# An antibody Fv against a helix-turn-helix regulator

The target was a helix-turn-helix transcriptional regulator from Enterobacterales, possibly a single domain of it.

Target sequence: MNTTFPLNDDFKPIPINGYLSKNDLCNFFRISRSTLNRWIRNGDIPGPEFIGRIEVGWKPEFLKVSRT

Starting Fv, with VH and VL each numbered sequentially: VH: QVQLVQSGAEVKKPGASVKVSCKASGYTFTFALLHWVRQAPGQGLEWMGETVLKIGHTTYNEKFKGKATMTRDTSTSTAYMELSSLRSEDTAVYYCTINFLLEPGLGYWGQGTLVTVSS VL: DIVMTQTPLSLSVTPGQPASISCRSSQSLLRSDGNTYLEWYLQKPGQSPKLLIYKVSNRASGVPDRFSGSGSGTGFTLKISRVEAEDVGVYYCFQSSFDPLTFGGGTKLEIK

Modelled complex:
Amino acid sequence: MNTTFPLNDDFKPIPINGYLSKNDLCNFFRISRSTLNRWIRNGDIPGPEFIGRIEVGWKPEFLKVSRT
Amino acid sequence: QVQLVQSGAEVKKPGASVKVSCKASGYTFTFALLHWVRQAPGQGLEWMGETVLKIGHTTYNEKFKGKATMTRDTSTSTAYMELSSLRSEDTAVYYCTINFLLEPGLGYWGQGTLVTVSS
Amino acid sequence: DIVMTQTPLSLSVTPGQPASISCRSSQSLLRSDGNTYLEWYLQKPGQSPKLLIYKVSNRASGVPDRFSGSGSGTGFTLKISRVEAEDVGVYYCFQSSFDPLTFGGGTKLEIK
Repeated sequence: MNTTFPLNDDFKPIPINGYLSKNDLCNFFRISRSTLNRWIRNGDIPGPEFIGRIEVGWKPEFLKVSRT
Repeated sequence: QVQLVQSGAEVKKPGASVKVSCKASGYTFTFALLHWVRQAPGQGLEWMGETVLKIGHTTYNEKFKGKATMTRDTSTSTAYMELSSLRSEDTAVYYCTINFLLEPGLGYWGQGTLVTVSS
Repeated sequence: DIVMTQTPLSLSVTPGQPASISCRSSQSLLRSDGNTYLEWYLQKPGQSPKLLIYKVSNRASGVPDRFSGSGSGTGFTLKISRVEAEDVGVYYCFQSSFDPLTFGGGTKLEIK
């Protein structure tokens, strides 16, 4: 059981229906959280969206396939 | 429709190298994972590694580090796998296959590329 | 590496009869996200593999409902309720829960 509130840089986002979390991306790419954070810092992928100061994650359409 | 078209069959001598290509089409953008899978004649399937096509990040099966080099060209939506120092046991069909976050599983497969290594 | 063991190695089935293929992993395939990334593929003679089942029990698009998957932890089963001639080929289980991703050794299905 977590007995303390998370630190700011460890703040767990509040899930929003239809948004993907950092964990979702780490699972898909099979990478560590630190690797994902490095990709975000380097601009390799866009950072998560925010609602106010709350991190909500990524919209799935960034990962959609457009069929022609 | 998503399509994966691979380069043609290759016949090589031991010690040579070969570069197999896999052109992906039928989508405009995604953080897709492209995998390479091999199948030696009469044998089962073996996962070799994967590349995040947008970024170029590759995760190798340790068995194939040093043997295989996986790259891609984002401008042509083409993935490549180069096999070096070919030996007779590298004779196999090599498949590319792709999956997307919201479509679990390896749902899209290339036709396979036979690489034959003979002395 | 996670070893995926399939049984039987081959089976010969009268058309219309059921078939069952077992896959066992050397360790649990359950990930911390609560999902088990166990998949089944059919490779028909001369063709590329085709996805049948993902996440243990979900049929891929276009796969007939006579195919079903089940299991948890280390033990998994693919069932074909009524085998048809088009079902011949080699069936592979596959885990994508942990690196390196690994296939089972295959189960050949034939019509007797």

All structures and binding outcomes here were computed, and none was checked by experiment.

## The VH loops and the VL edge

In step 1, the VH p.Leu33Met/p.Glu103Leu mutant looked like a step backward in the predictions. Neither it nor the starting design had a reliable placement on the target, so contacts offered no explanation. The parent stayed.

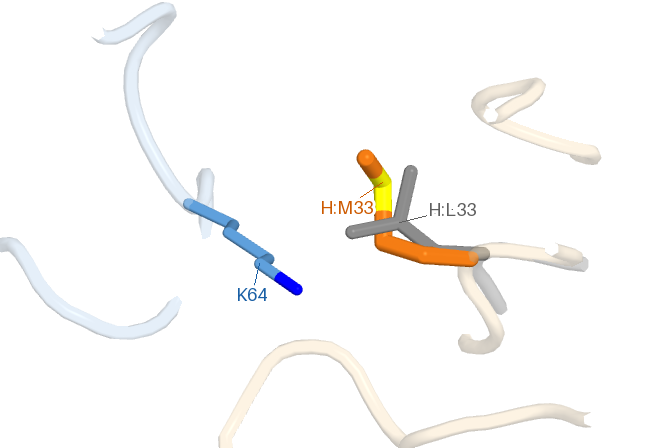
VH p.Leu33Met near target Lys64, with the old binder overlaid on the new pose, the old side chain gray, the new one orange and target residues blue. These views use one predicted model apiece and draw its polar contacts as dashes; only those that persist from model to model count as bonds in the text.

With VH p.Leu53Tyr/p.Glu103Tyr and VL p.Asp33Asn in step 2, the parent was predicted to be outperformed. A defined pose emerged: VH Tyr103 lay against target Phe11 and VL Asn33 against target Asn27, while VH Tyr53 made no lasting contact. Aromatic packing plausibly helped, though no single mutation could be credited. All three were carried forward.

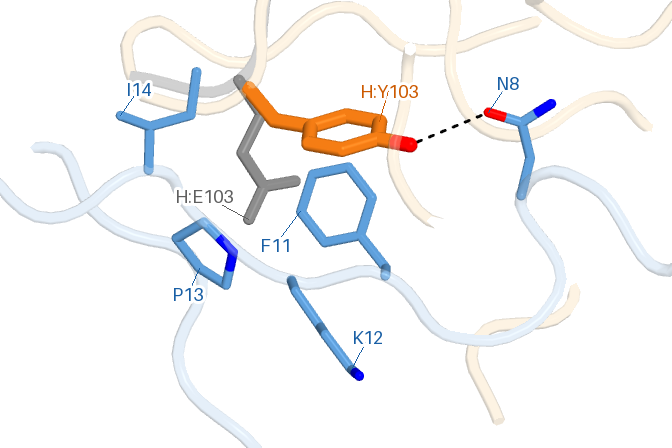
VH p.Glu103Tyr near target Phe11, Lys12 and Pro13, with the old binder overlaid on the new pose.

For step 3, the model suggested that VL p.Asp99Asn enhanced recognition. A salt bridge to target Arg30 dwindled to a glancing contact, and VH Ile55 left target Ile45. These losses did not explain the gain, but this became the parent.

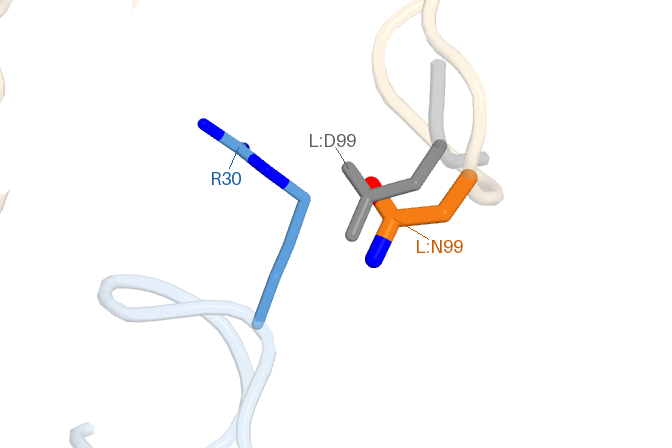
VL p.Asp99Asn beside target Arg30.

## CDR-H3 and its neighbors

Following VH p.Leu101Pro/p.Gly105Pro in step 4, the Fv was predicted to bind more strongly. VH Pro101 kept leucine's contacts with target Phe28 and Leu63 and added Phe29; position 105 still had no stable partner. VH Leu33 also reached target Phe29, and VH Thr28 gained a hydrogen bond to the target Ser66 backbone. Proline restricts backbone motion, so the pair may have steadied the loop. Both were kept.

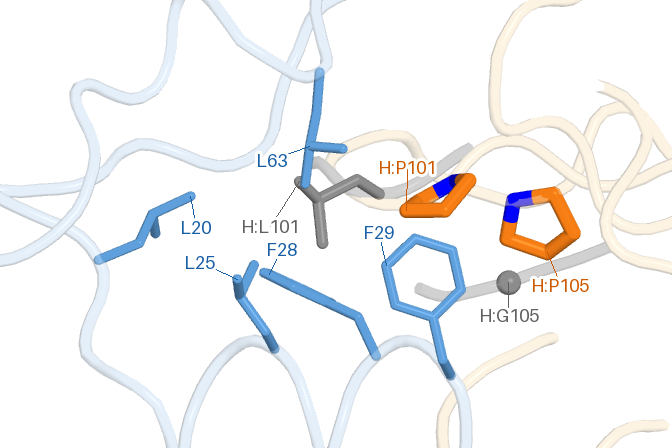
VH p.Leu101Pro/p.Gly105Pro with target Phe28, Phe29 and Leu63.

Step 5's VH p.Pro104Ser mutant looked like a setback in the model. Proline had rested on target Ile14, whereas serine met target Phe5 in a shifted pose. VH Leu102 lost its backbone hydrogen bond with target Ile14 and its contact with Ile16, suggesting that the proline ring had helped position its neighbor. The mutation was dropped.

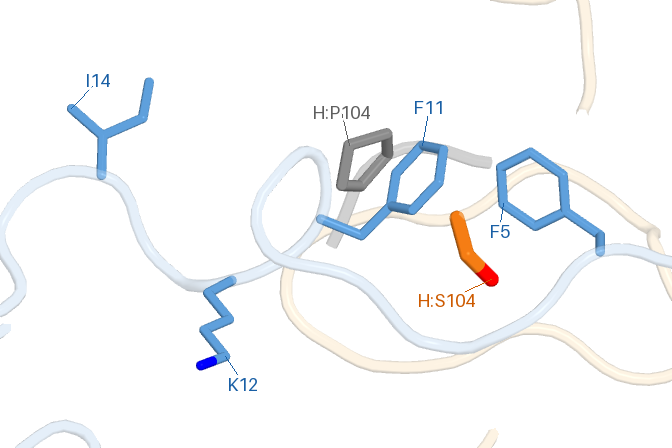
VH p.Pro104Ser among target Phe5, Phe11 and Ile14.

Against VH p.Tyr27Gln and VL p.Leu101Trp in step 6, the parent remained by far the better predicted binder. VH Tyr27 had touched target Phe5 and the Val65–Arg67 strand segment, and VL Leu101 had touched target Arg30. The mutant could not be placed reliably. Losing a broad ring or crowding in a bulky one could each have been responsible.

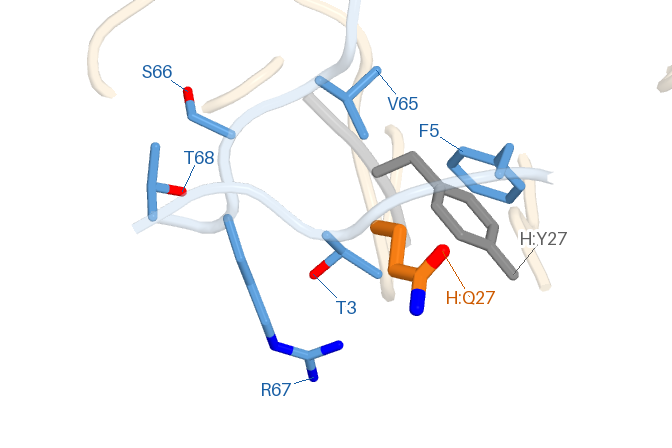
VH p.Tyr27Gln near target Phe5, Val65, Ser66 and Arg67.

In step 7, the model suggested that VH p.Leu102Lys/p.Pro104Gln greatly hindered recognition. VH Leu102 had nestled among target Pro13, Ile16, Pro60, Leu63 and Lys64. Lysine instead touched target Ile14 and hydrogen-bonded to the Lys12 backbone, while VH Gln104 only grazed target Asn27 and Arg30. The pose moved. A charge probably suited this largely nonpolar pocket poorly, though the proline was lost too. Neither mutation was kept.

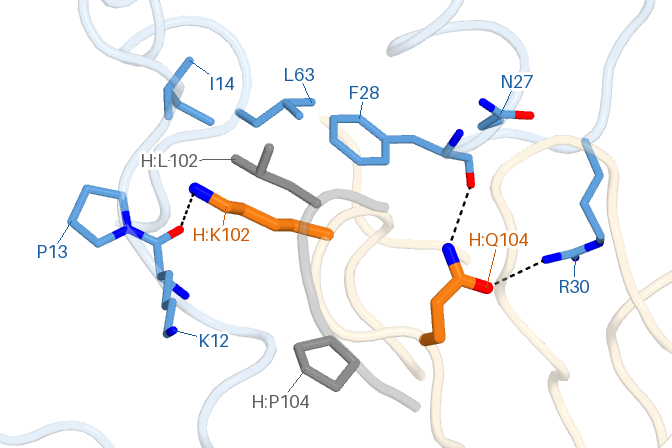
VH p.Leu102Lys/p.Pro104Gln with target Lys12, Ile14, Asn27 and Arg30.

After VH p.Tyr103Arg in step 8, predicted binding was weaker. Tyrosine had spanned target Phe11, Lys12, Pro13, Lys64 and Val65, hydrogen-bonding to the Val65 backbone. Arginine merely brushed target Phe5 and Leu7, and the displaced Fv lost CDR-H1 hydrogen bonds to target Ser66 and Thr68. A flexible, charged side chain seemed a poor substitute for the ring, and the parent stayed.

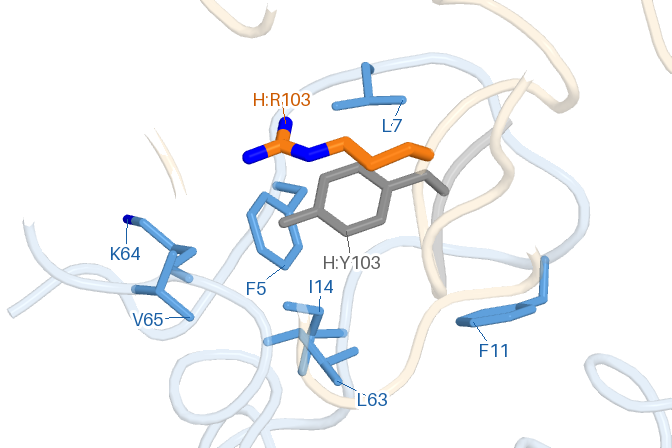
VH p.Tyr103Arg near target Phe5, Leu7, Phe11 and Val65.

## CDR-H1, CDR-H3 and the target's terminal strand

The VH p.Gly26Gln/p.Leu106Gly mutant of step 9 looked like a wash in the predictions. VH Gln26 preserved the backbone pairing with target Thr68 and added a hydrogen bond to it, though VH Thr28 lost one to target Ser66. VH Gly106 gave up leucine's contact with target Phe11, which VH Tyr108 picked up. Gains and losses may have canceled, and the parent was retained.

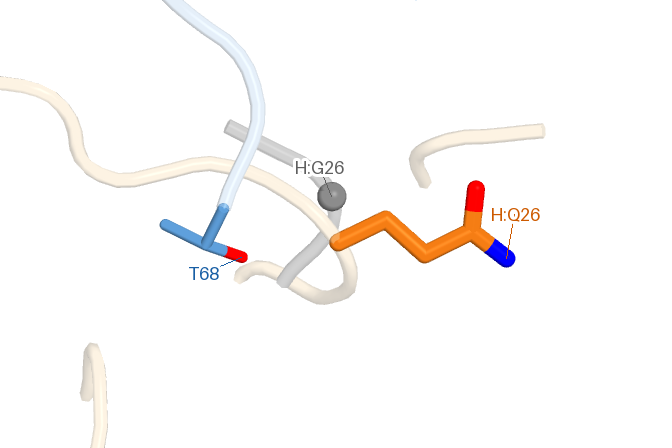
VH p.Gly26Gln beside target Thr68.

When step 10 introduced VH p.Tyr27Lys and VL p.Leu101Pro, the parent was still expected to be much the better binder. VL Pro101 maintained the contact with target Arg30, but VH Lys27 held none of tyrosine's partners. The pose shifted, and CDR-H1 released target Thr68. This pointed toward the missing ring, without isolating it.

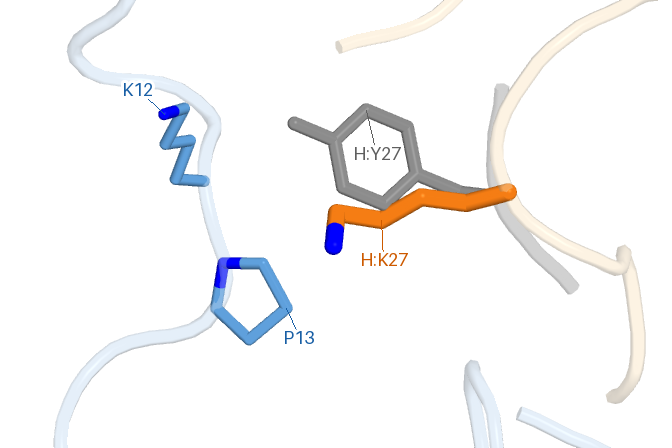
VH p.Tyr27Lys near target Lys12 and Pro13, with the old binder overlaid on the new pose.

The model suggested that step 11's VH p.Leu102Gly hindered recognition. Glycine left the pocket contacts unmade, and the backbone hydrogen bond moved from target Ile14 to Ile16. As the Fv resettled, VH Phe31 lost target Phe29 and Phe62. New VH Thr30 hydrogen bonds apparently could not replace the nonpolar packing, and leucine stayed.

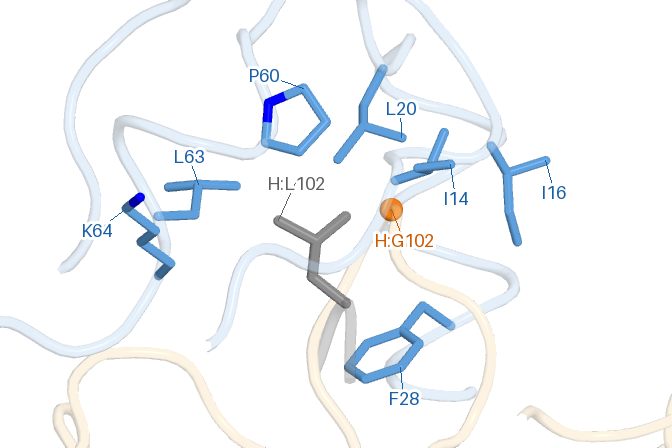
VH p.Leu102Gly near target Ile14, Ile16, Pro60 and Leu63.

Following VH p.Val52Ile/p.Tyr103Glu and VL p.Asn33Asp in step 12, the Fv was predicted to bind more weakly. VH Ile52 still touched target Phe29 and Trp39, and VL Asp33 still touched target Asn27. VH Glu103 traded tyrosine's network for a salt bridge to target Arg67, and VH Leu102 slipped off target Ile14 and Ile16 as the pose changed. That trade was the likeliest cause, but all three mutations were discarded together.

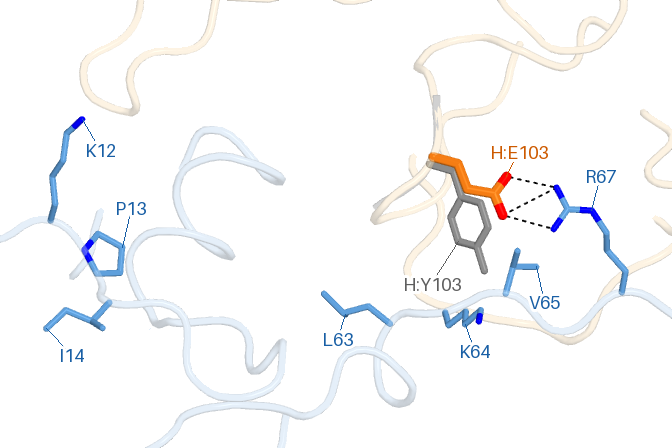
VH p.Tyr103Glu with target Lys64, Val65 and Arg67.

## The target's Phe29 and Phe11 patches

In step 13, the VH p.Phe29Leu/p.Leu33Phe mutant looked like an improvement in the model. VH position 29 had no persistent target contact before or after, and VH Phe33 met target Phe29 just as leucine had. A ring may have fitted that aromatic partner better, although the unchanged contacts could not establish this. The pair entered the parent.

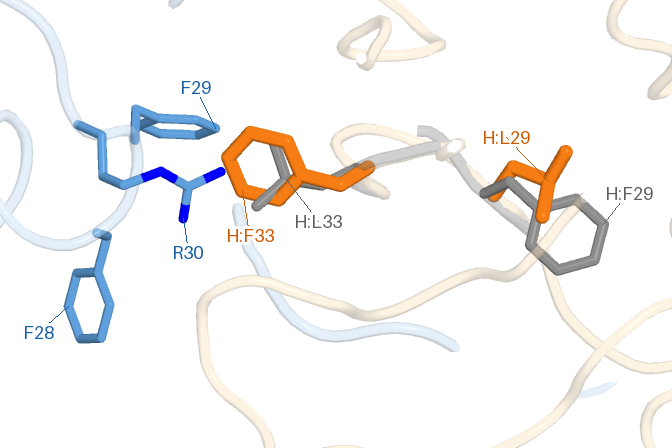
VH p.Phe29Leu/p.Leu33Phe near target Phe28, Phe29 and Arg30.

Faced with VH p.Phe33Tyr/p.Tyr103Arg and VL p.Asn33Ser in step 14, the parent remained a far better predicted binder. The mutant had no dependable pose, leaving no assurance of the former contacts with target Phe29, Phe11 or Asn27. Step 8 made VH Arg103 a suspect, but the other mutations could have contributed.

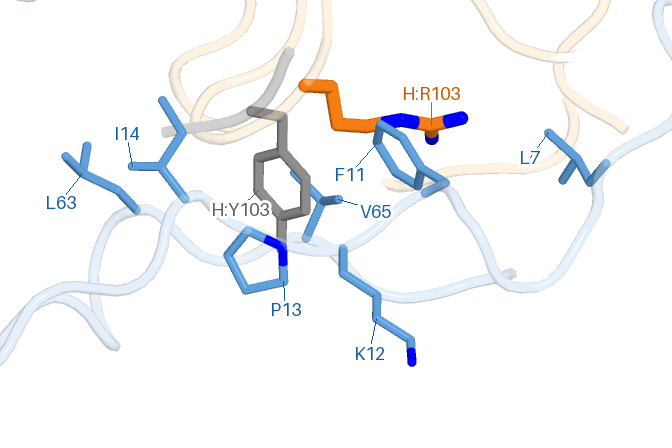
VH p.Tyr103Arg near target Phe11, Pro13 and Val65, with the variant overlaid on the parent's pose.

For step 15, the model suggested that VH p.Tyr103Gln severely hindered recognition. Glutamine exchanged tyrosine's partners for target Phe5, and in the altered pose VH Tyr27 lost target Leu7 and Phe11. Since a neutral replacement also fared badly, the ring itself probably mattered. Tyrosine stayed.

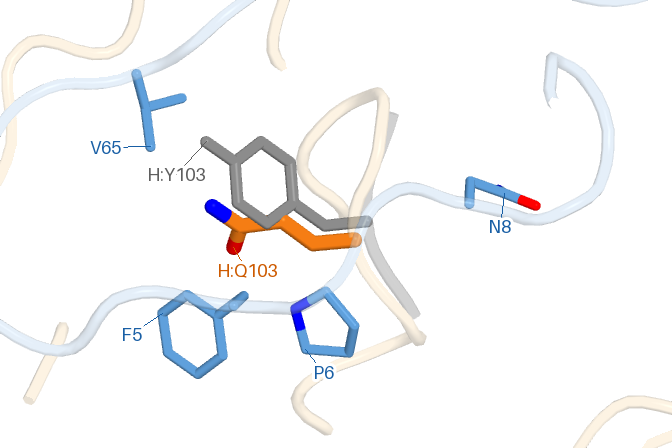
VH p.Tyr103Gln near target Phe5 and Val65, with the old binder overlaid on the new pose.

With VH p.Tyr103Arg alone in step 16, this time on the step 13 parent, predicted binding was much weaker. Arginine retained contact with target Val65 but lost the hydrogen bond and tyrosine's other partners. The pose moved, and VH Tyr27 again left target Leu7 and Phe11, suggesting that VH Tyr103 helped seat both loops. The mutation was rejected.

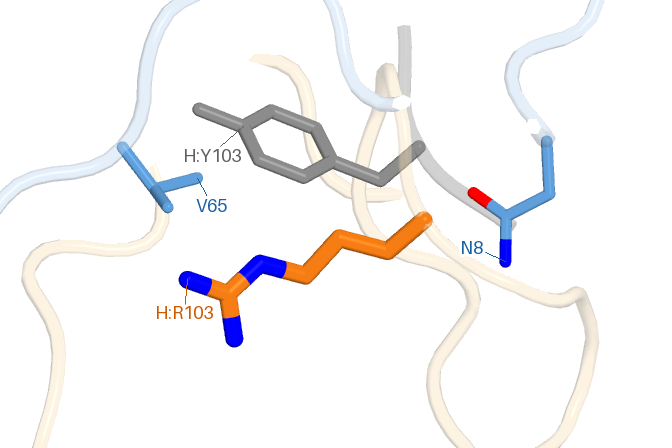
VH p.Tyr103Arg near target Asn8 and Val65, with the old binder overlaid on the new pose.

## The whole interface

The best design came from step 13 and carried the mutations of steps 2, 3, 4 and 13. It was predicted to bind far better than the start, with moderate confidence in its interface.

Final Fv: VH: QVQLVQSGAEVKKPGASVKVSCKASGYTLTFAFLHWVRQAPGQGLEWMGETVYKIGHTTYNEKFKGKATMTRDTSTSTAYMELSSLRSEDTAVYYCTINFPLYPPLGYWGQGTLVTVSS VL: DIVMTQTPLSLSVTPGQPASISCRSSQSLLRSNGNTYLEWYLQKPGQSPKLLIYKVSNRASGVPDRFSGSGSGTGFTLKISRVEAEDVGVYYCFQSSFNPLTFGGGTKLEIK

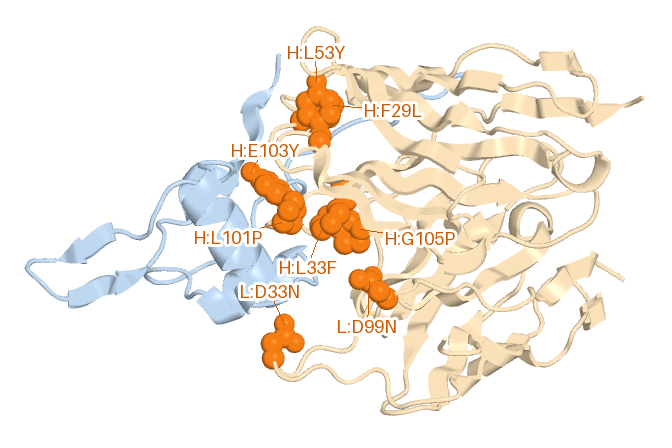
The final complex, with the target pale blue, the binder pale orange and side chains differing from the start as orange spheres.

The predictions favored tyrosine at VH 103, bridging the target's Phe11–Pro13 loop and Lys64–Val65 strand. Beside it, they favored nonpolar leucine at VH 102, in the pocket around target Ile16 and Leu63, and proline at VH 104. VH Pro101, Phe31 and Phe33 covered target Phe29 and its nonpolar neighbors. VH Tyr27 lay along the terminal strand, flanked by backbone hydrogen bonds to target Ser66 and Thr68, although its importance was inferred only from paired mutations.

At the polar edge, target Arg30 formed a salt bridge with VH Glu50 and a hydrogen bond with VL Asn99, where the neutral amide was preferred to aspartate. The predictions argued against arginine, glutamine or glutamate at VH 103, against emptying or charging the VH 102 pocket, and against giving up broad nonpolar packing for an isolated polar contact.